The target is a bacterial glutaredoxin domain-containing protein: MIKLKIYGSKNCKVCEKIKKSLENLKRKDVEYKEIENLSKEDLKELKEILKEKKEAELPLVVEGDQVCELITSEDVILAKCGNKIRVIYEKDYNEAIEVLRFFLK

The starting binder is a 63-residue minibinder: MSLLRDVRRFLEDIERRSQDEFVREVARQLLEFLRGVDDEDFDRDAAAAIIRIFVQIAQRYQQ

The site spans the target's strands and loops from E69 to E90 and its helix from Y93 to L104. Below, residues numbered 69 or higher are the target's, and lower numbers are the binder's. All structures and outcomes are model predictions, and experiments could differ. Each design modifies the baseline, the best binder so far.

## Design 1

D6 grazes L104, F10 packs against F103 and L104, and I53 against I71, S73, V76 and L78. Is D6R/F10V/I53N likely to gain or lose affinity?

Result: Likely to gain, and it becomes the baseline. R6 packs against L104 and hydrogen-bonds to its backbone, V10 keeps F103, and N53 hydrogen-bonds to S73 and the T72 backbone. These polar bonds may outweigh the lost packing.

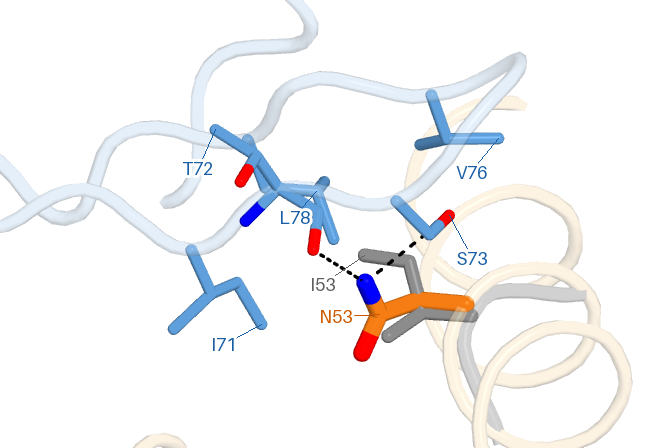
I53N beside I71, T72 and S73, with the old side chain gray, the new orange and the target blue. Here and below, any dashes link polar atoms that lie close in one sampled model; the text counts only contacts that most of the models share.

## Design 2

I14 grazes F103, loop residue D38 pairs backbones with N83, and R44 touches I97 near the like-charged R101. Is I14V/D38F/R44A expected to increase affinity?

Result: No; a large decrease is expected. No reliable complex emerges, leaving the cause unclear.

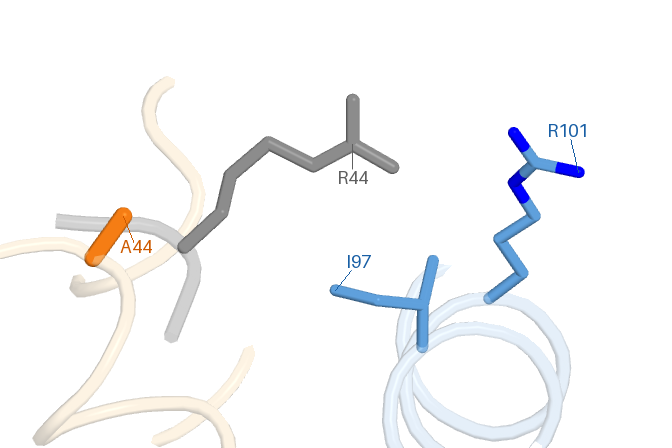
R44A near I97 and R101, overlaid on the baseline pose.

## Design 3

V7 grazes L100 and L104, R35 bonds to K80 through backbone, and R52 forms salt bridges with D75, E90 and E95. Might V7D/R35L/R52Q bind more poorly?

Result: Yes, much poorer binding is expected, with no dependable pose. Glutamine cannot form salt bridges, and D7 brings charge near leucines; either could contribute.

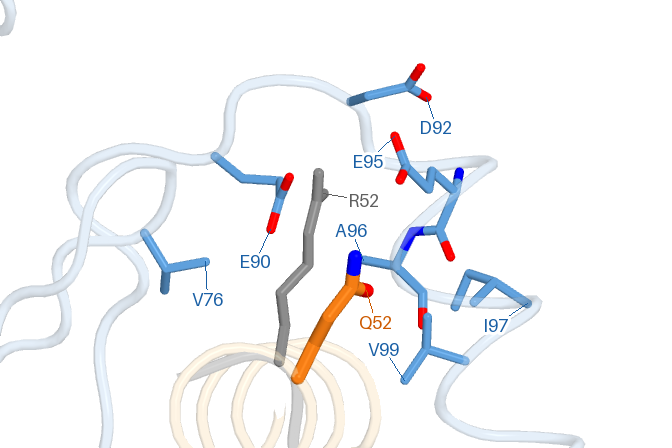
R52Q near E90 and E95, overlaid on the baseline pose.

## Design 4

D41 pairs with K84, R52 with the acidic patch, and Q56 hydrogen-bonds along S73, E74 and D75. Does D41A/R52L/Q56S affect binding?

Result: It seems to: predicted binding weakens sharply. A41 hardly reaches K84, L52 only packs, and S56 keeps just D75. Lost charge pairing is a plausible cause.

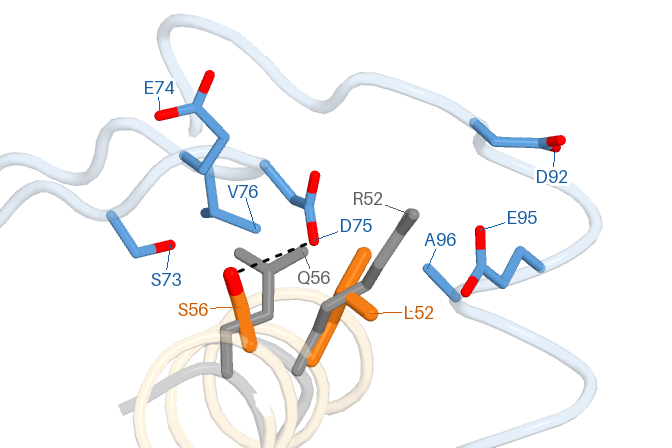
R52L/Q56S beside S73, D75 and E95.

## Design 5

F33, in helix 2, lies against E69, I71, L78, K80 and I85. A48 fits against A96, I97 and L100, and V55 touches F103. Does F33Y/A48M/V55K impair binding?

Result: Yes, severely in the prediction, and the binder's placement is uncertain. Added bulk or polarity may disturb these largely nonpolar contacts.

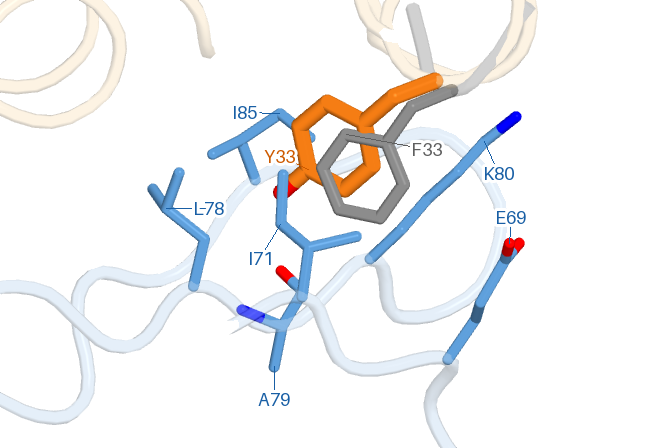
F33Y near I71, L78 and I85, overlaid on the baseline pose.

## Design 6

R8 and F22 have no lasting target contact, while D45, in helix 3, touches Y93. Is it correct that R8L/F22S/D45H outperforms the baseline?

Result: Correct; it is predicted to bind better and becomes the baseline. H45 packs against V87, E90 and Y93, while L8 and S22 stay off the interface and R52 loses its E90 bridge. Replacing an acid near E90 with a ring may help, though no substitution is tested alone.

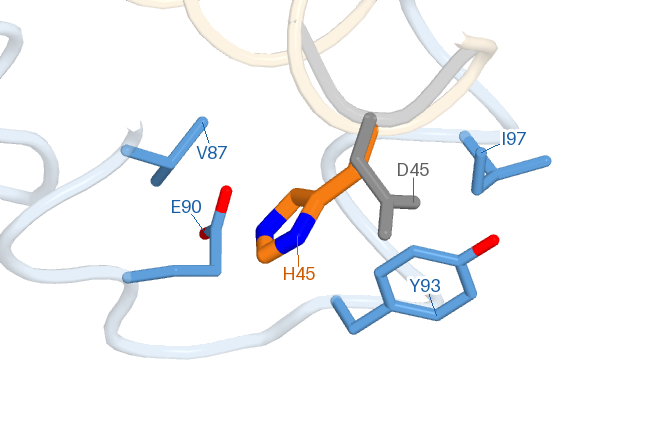
D45H beside V87, E90 and Y93.

## Design 7

R52 now bridges D75 and E95, Q56 bonds along S73 to D75, and Q62 makes no steady contact. Is R52L/Q56S/Q62N likely to gain or lose affinity?

Result: Likely to lose. L52 packs against the acids without balancing their charge, S56 holds only D75, and N62 stays free. With D41 retained this time, suspicion falls on positions 52 and 56.

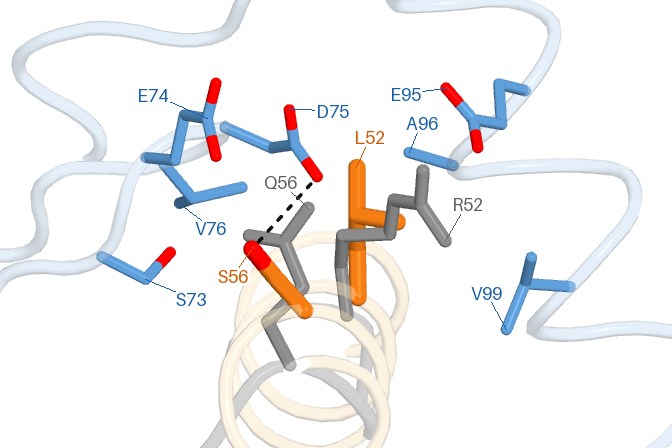
R52L/Q56S beside D75, V76 and E95.

## Design 8

A48 sits against the target helix, N53 touches I71 and bonds to S73, and R60 brushes T72 to E74. Is A48W/N53T/R60N expected to increase affinity?

Result: No; a large decrease is expected. W48 contacts Y93, A96, V99 and L100, T53 loses the hydrogen bond, and N60 makes no lasting contact. R6 also leaves L104, so tryptophan may be wedging the helices apart.

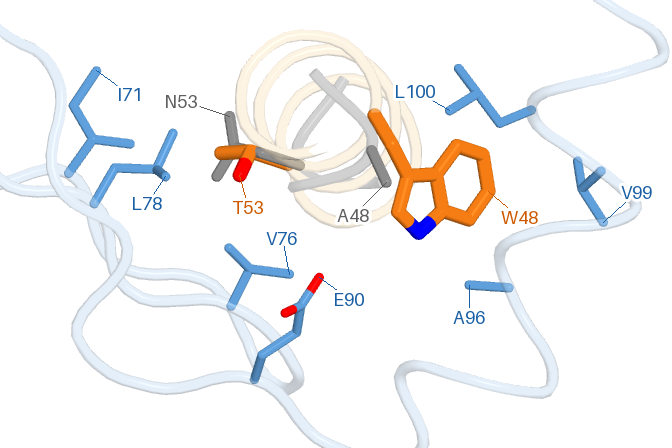
A48W/N53T near I71, A96 and L100.

## Design 9

A48 packs against A96, I97 and L100, R52 pairs with D75 and E95, and I57 grazes T72 and S73. Might A48K/R52D/I57V bind more poorly?

Result: Yes, far poorer binding is expected. K48 bridges to E90 but gives up I97 and L100, D52 sits near the like-charged E90, and V57 skims S73. Reversing the charge at 52 probably outweighs the new bridge.

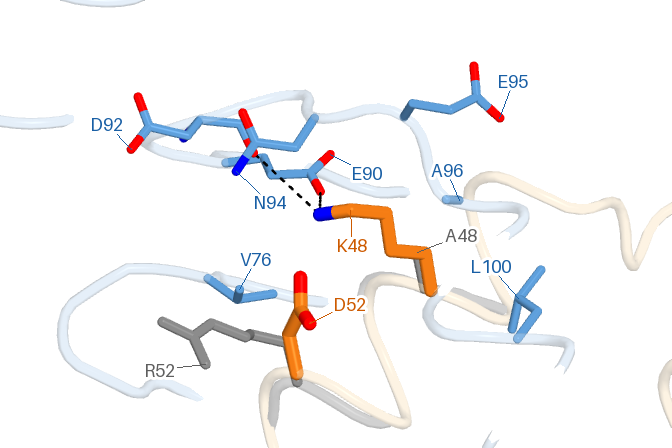
R52D/A48K beside E90, E95 and A96.

## Design 10

R35 bonds to K80 through backbone, I51 packs against L100 and F103, and Q56 bonds along S73 to D75. Does R35D/I51M/Q56S affect binding?

Result: It doesn't appear to in the prediction, and the baseline stays. D35 keeps the backbone bond, M51 keeps F103, and S56 keeps D75. Tolerance of Q56S here points toward R52L as the costlier substitution in designs 4 and 7.

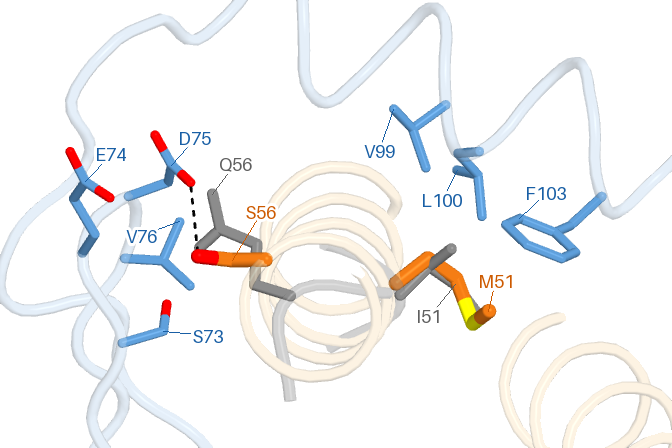
Q56S/I51M near D75, L100 and F103.

## Design 11

In the binder's loop, V37 packs against K80 and I85, D38 holds N83 and bridges to K84, and E40 bonds to K84 through backbone. Does V37Y/D38E/E40Y impair binding?

Result: Yes, predicted binding is greatly impaired, with no credible pose. Larger side chains may distort this close-fitting loop.

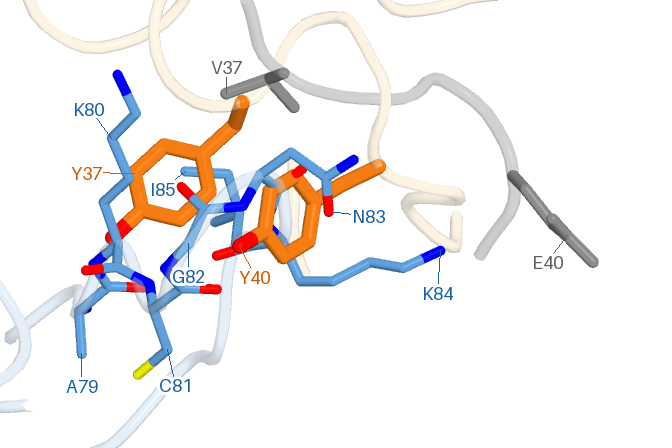
E40Y/V37Y near K80, K84 and I85, overlaid on the baseline pose.

## Design 12

E40 has its backbone bond to K84, N53 bonds to S73, and R60 brushes T72 to E74. Is it correct that E40M/N53S/R60K outperforms the baseline?

Result: Incorrect; predicted binding is on par, so the baseline stays. M40 and K60 make no steady contact, and S53 only skims the strands. The lost hydrogen bonds seem dispensable.

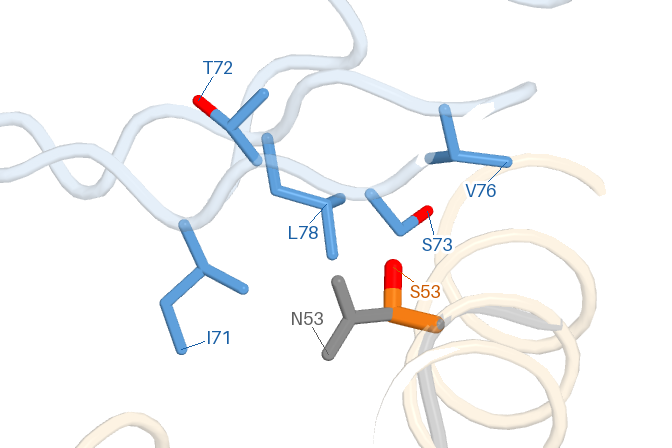
N53S beside I71, S73 and V76.

## Design 13

F33 covers I71, L78 and I85, E40 bonds to K84, and Q56 bonds along S73 to D75. Is F33S/E40Y/Q56T likely to gain or lose affinity?

Result: Likely to lose heavily, with no trustworthy pose. Positions 40 and 56 have accepted other substitutions, so losing the aromatic ring is the leading suspect.

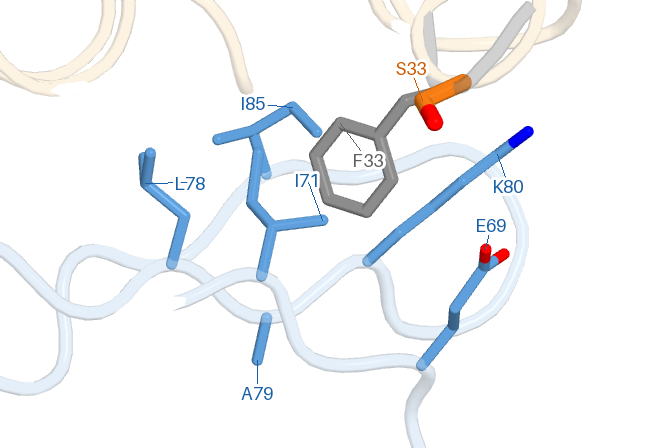
F33S near I71, L78 and I85, overlaid on the baseline pose.

## Design 14

L3 grazes L104, D41 pairs with K84, and F54 touches F103. Is L3I/D41G/F54W expected to increase affinity?

Result: No; a decrease is expected. I3 packs against L104, G41 pairs backbones with I85, and W54 switches to the strands around I71 and L78. These gains apparently do not repay losing the F103 contact and the D38 and D41 bridges to K84.

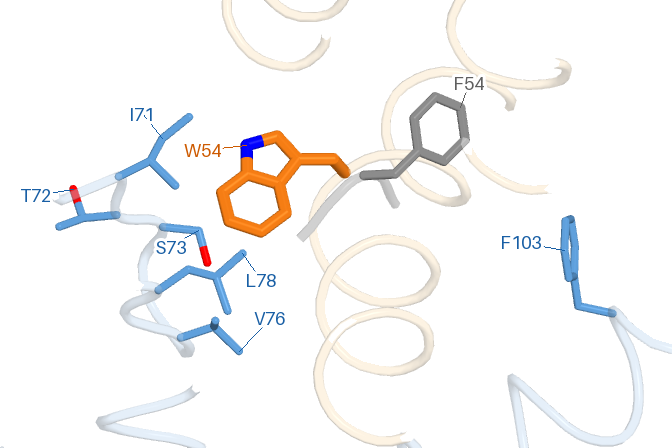
F54W among I71, L78 and F103.

## Design 15

R6 holds L104, F33 covers the strands, and neighboring L34 touches I85. Might R6Y/F33I/L34P bind more poorly?

Result: Yes, much poorer binding is expected, and no convincing complex forms. Proline may break helix 2 just where the ring is removed.

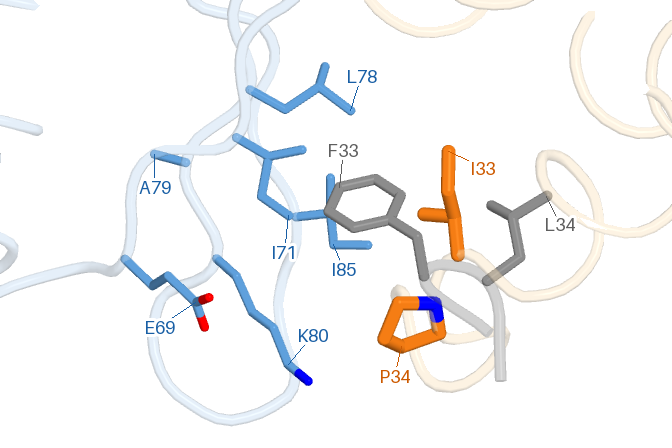
F33I/L34P near L78 and I85, overlaid on the baseline pose.

## Design 16

In helix 3, I50 touches L78, R52 bridges D75 and E95, and V55 touches F103. Does I50L/R52H/V55F affect binding?

Result: It seems to: predicted binding weakens. L50 keeps L78, F55 spreads over V99, F102 and F103, and H52 hydrogen-bonds to E90. Shorter and mostly neutral, histidine probably cannot replace arginine's salt bridges.

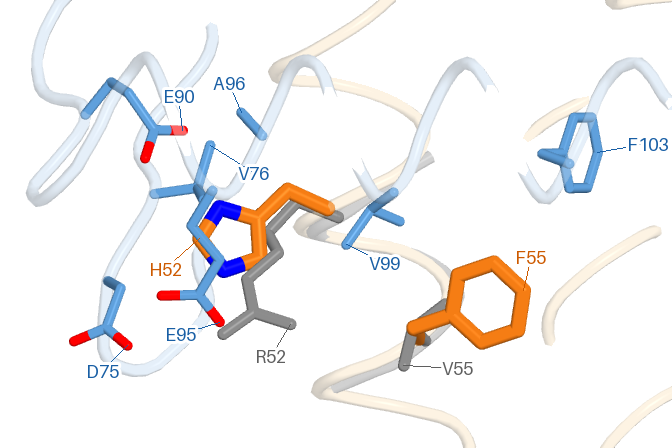
R52H/V55F near E90, E95 and F103.

## Design 17

H45 packs against V87, E90 and Y93, N53 bonds to S73, and R60 brushes T72 to E74. Does H45E/N53S/R60E impair binding?

Result: No; predicted binding is intact, and the baseline stays. E45 keeps V87 and Y93, while S53 and E60 make only glancing contact. Since an acid is tolerated at 45, reaching V87 may matter more than charge or a ring.

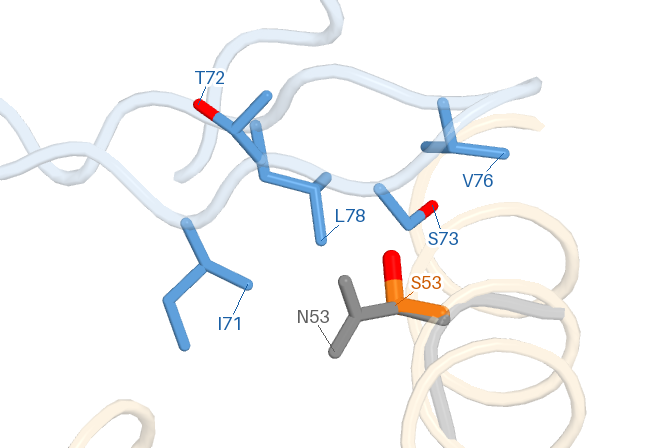
N53S beside S73, V76 and L78.

## Design 18

F33 spans E69, I71, L78, K80 and I85, E40 bonds to K84, and Q56 bonds along S73 to D75. Is it correct that F33I/E40R/Q56S outperforms the baseline?

Result: Incorrect; it is predicted to bind far worse. I33 keeps only I71 and the backbone bond to K80, R40 loses K84, and S56 scarcely reaches D75. Isoleucine probably covers too little of the strands, though R40 could also contribute near the lysines.

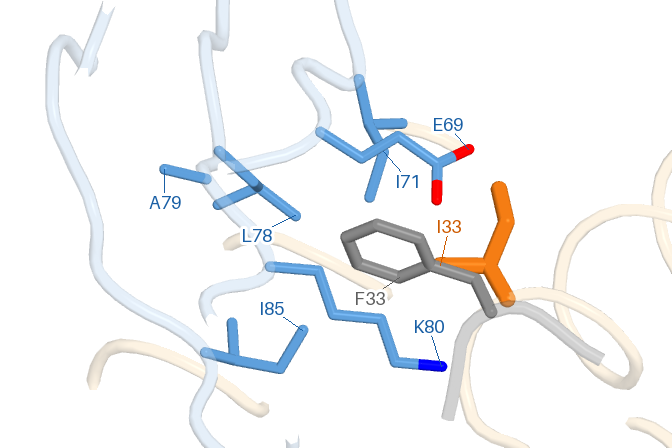
F33I beside I71, L78 and K80.

## What the target wants

Design 6 is the best overall. It carries D6R/R8L/F10V/F22S/D45H/I53N and is predicted to bind far better than the start, with a confidently modelled interface: MSLLRRVLRVLEDIERRSQDESVREVARQLLEFLRGVDDEDFDRHAAAAIIRNFVQIAQRYQQ

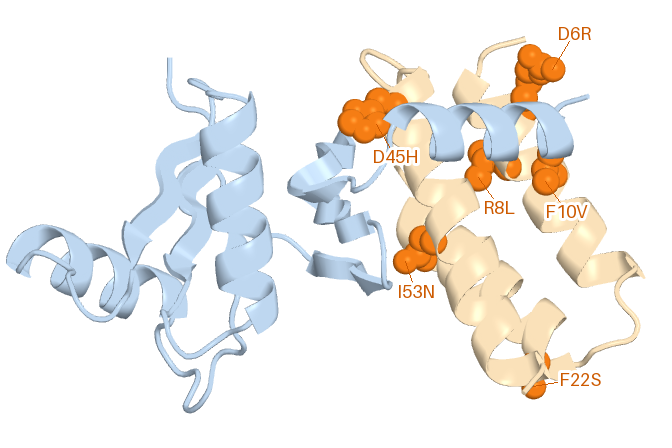
The final complex, with the target pale blue, the binder pale orange and the changed side chains as orange spheres.

The predictions favor phenylalanine at 33 over I71, L78 and I85, arginine at 52 between D75 and E95, and a small alanine at 48 against the target helix. Every design replacing one of these loses predicted affinity, although always alongside other substitutions.

They also favor a compact loop, with V37 against K80 and I85 and with D38 and D41 facing K84, plus nonpolar side chains at 10, 51, 54 and 55 around F103. Arginine suits position 6, histidine or glutamate 45, and asparagine or serine 53. Positions 35, 40, 56 and 60 tolerate some variation.

The modelled results argue against bulk at 48 or in the loop, removing or reversing the charge at 52, altering the ring at 33, and proline at 34. New contacts alone do not ensure better predicted binding.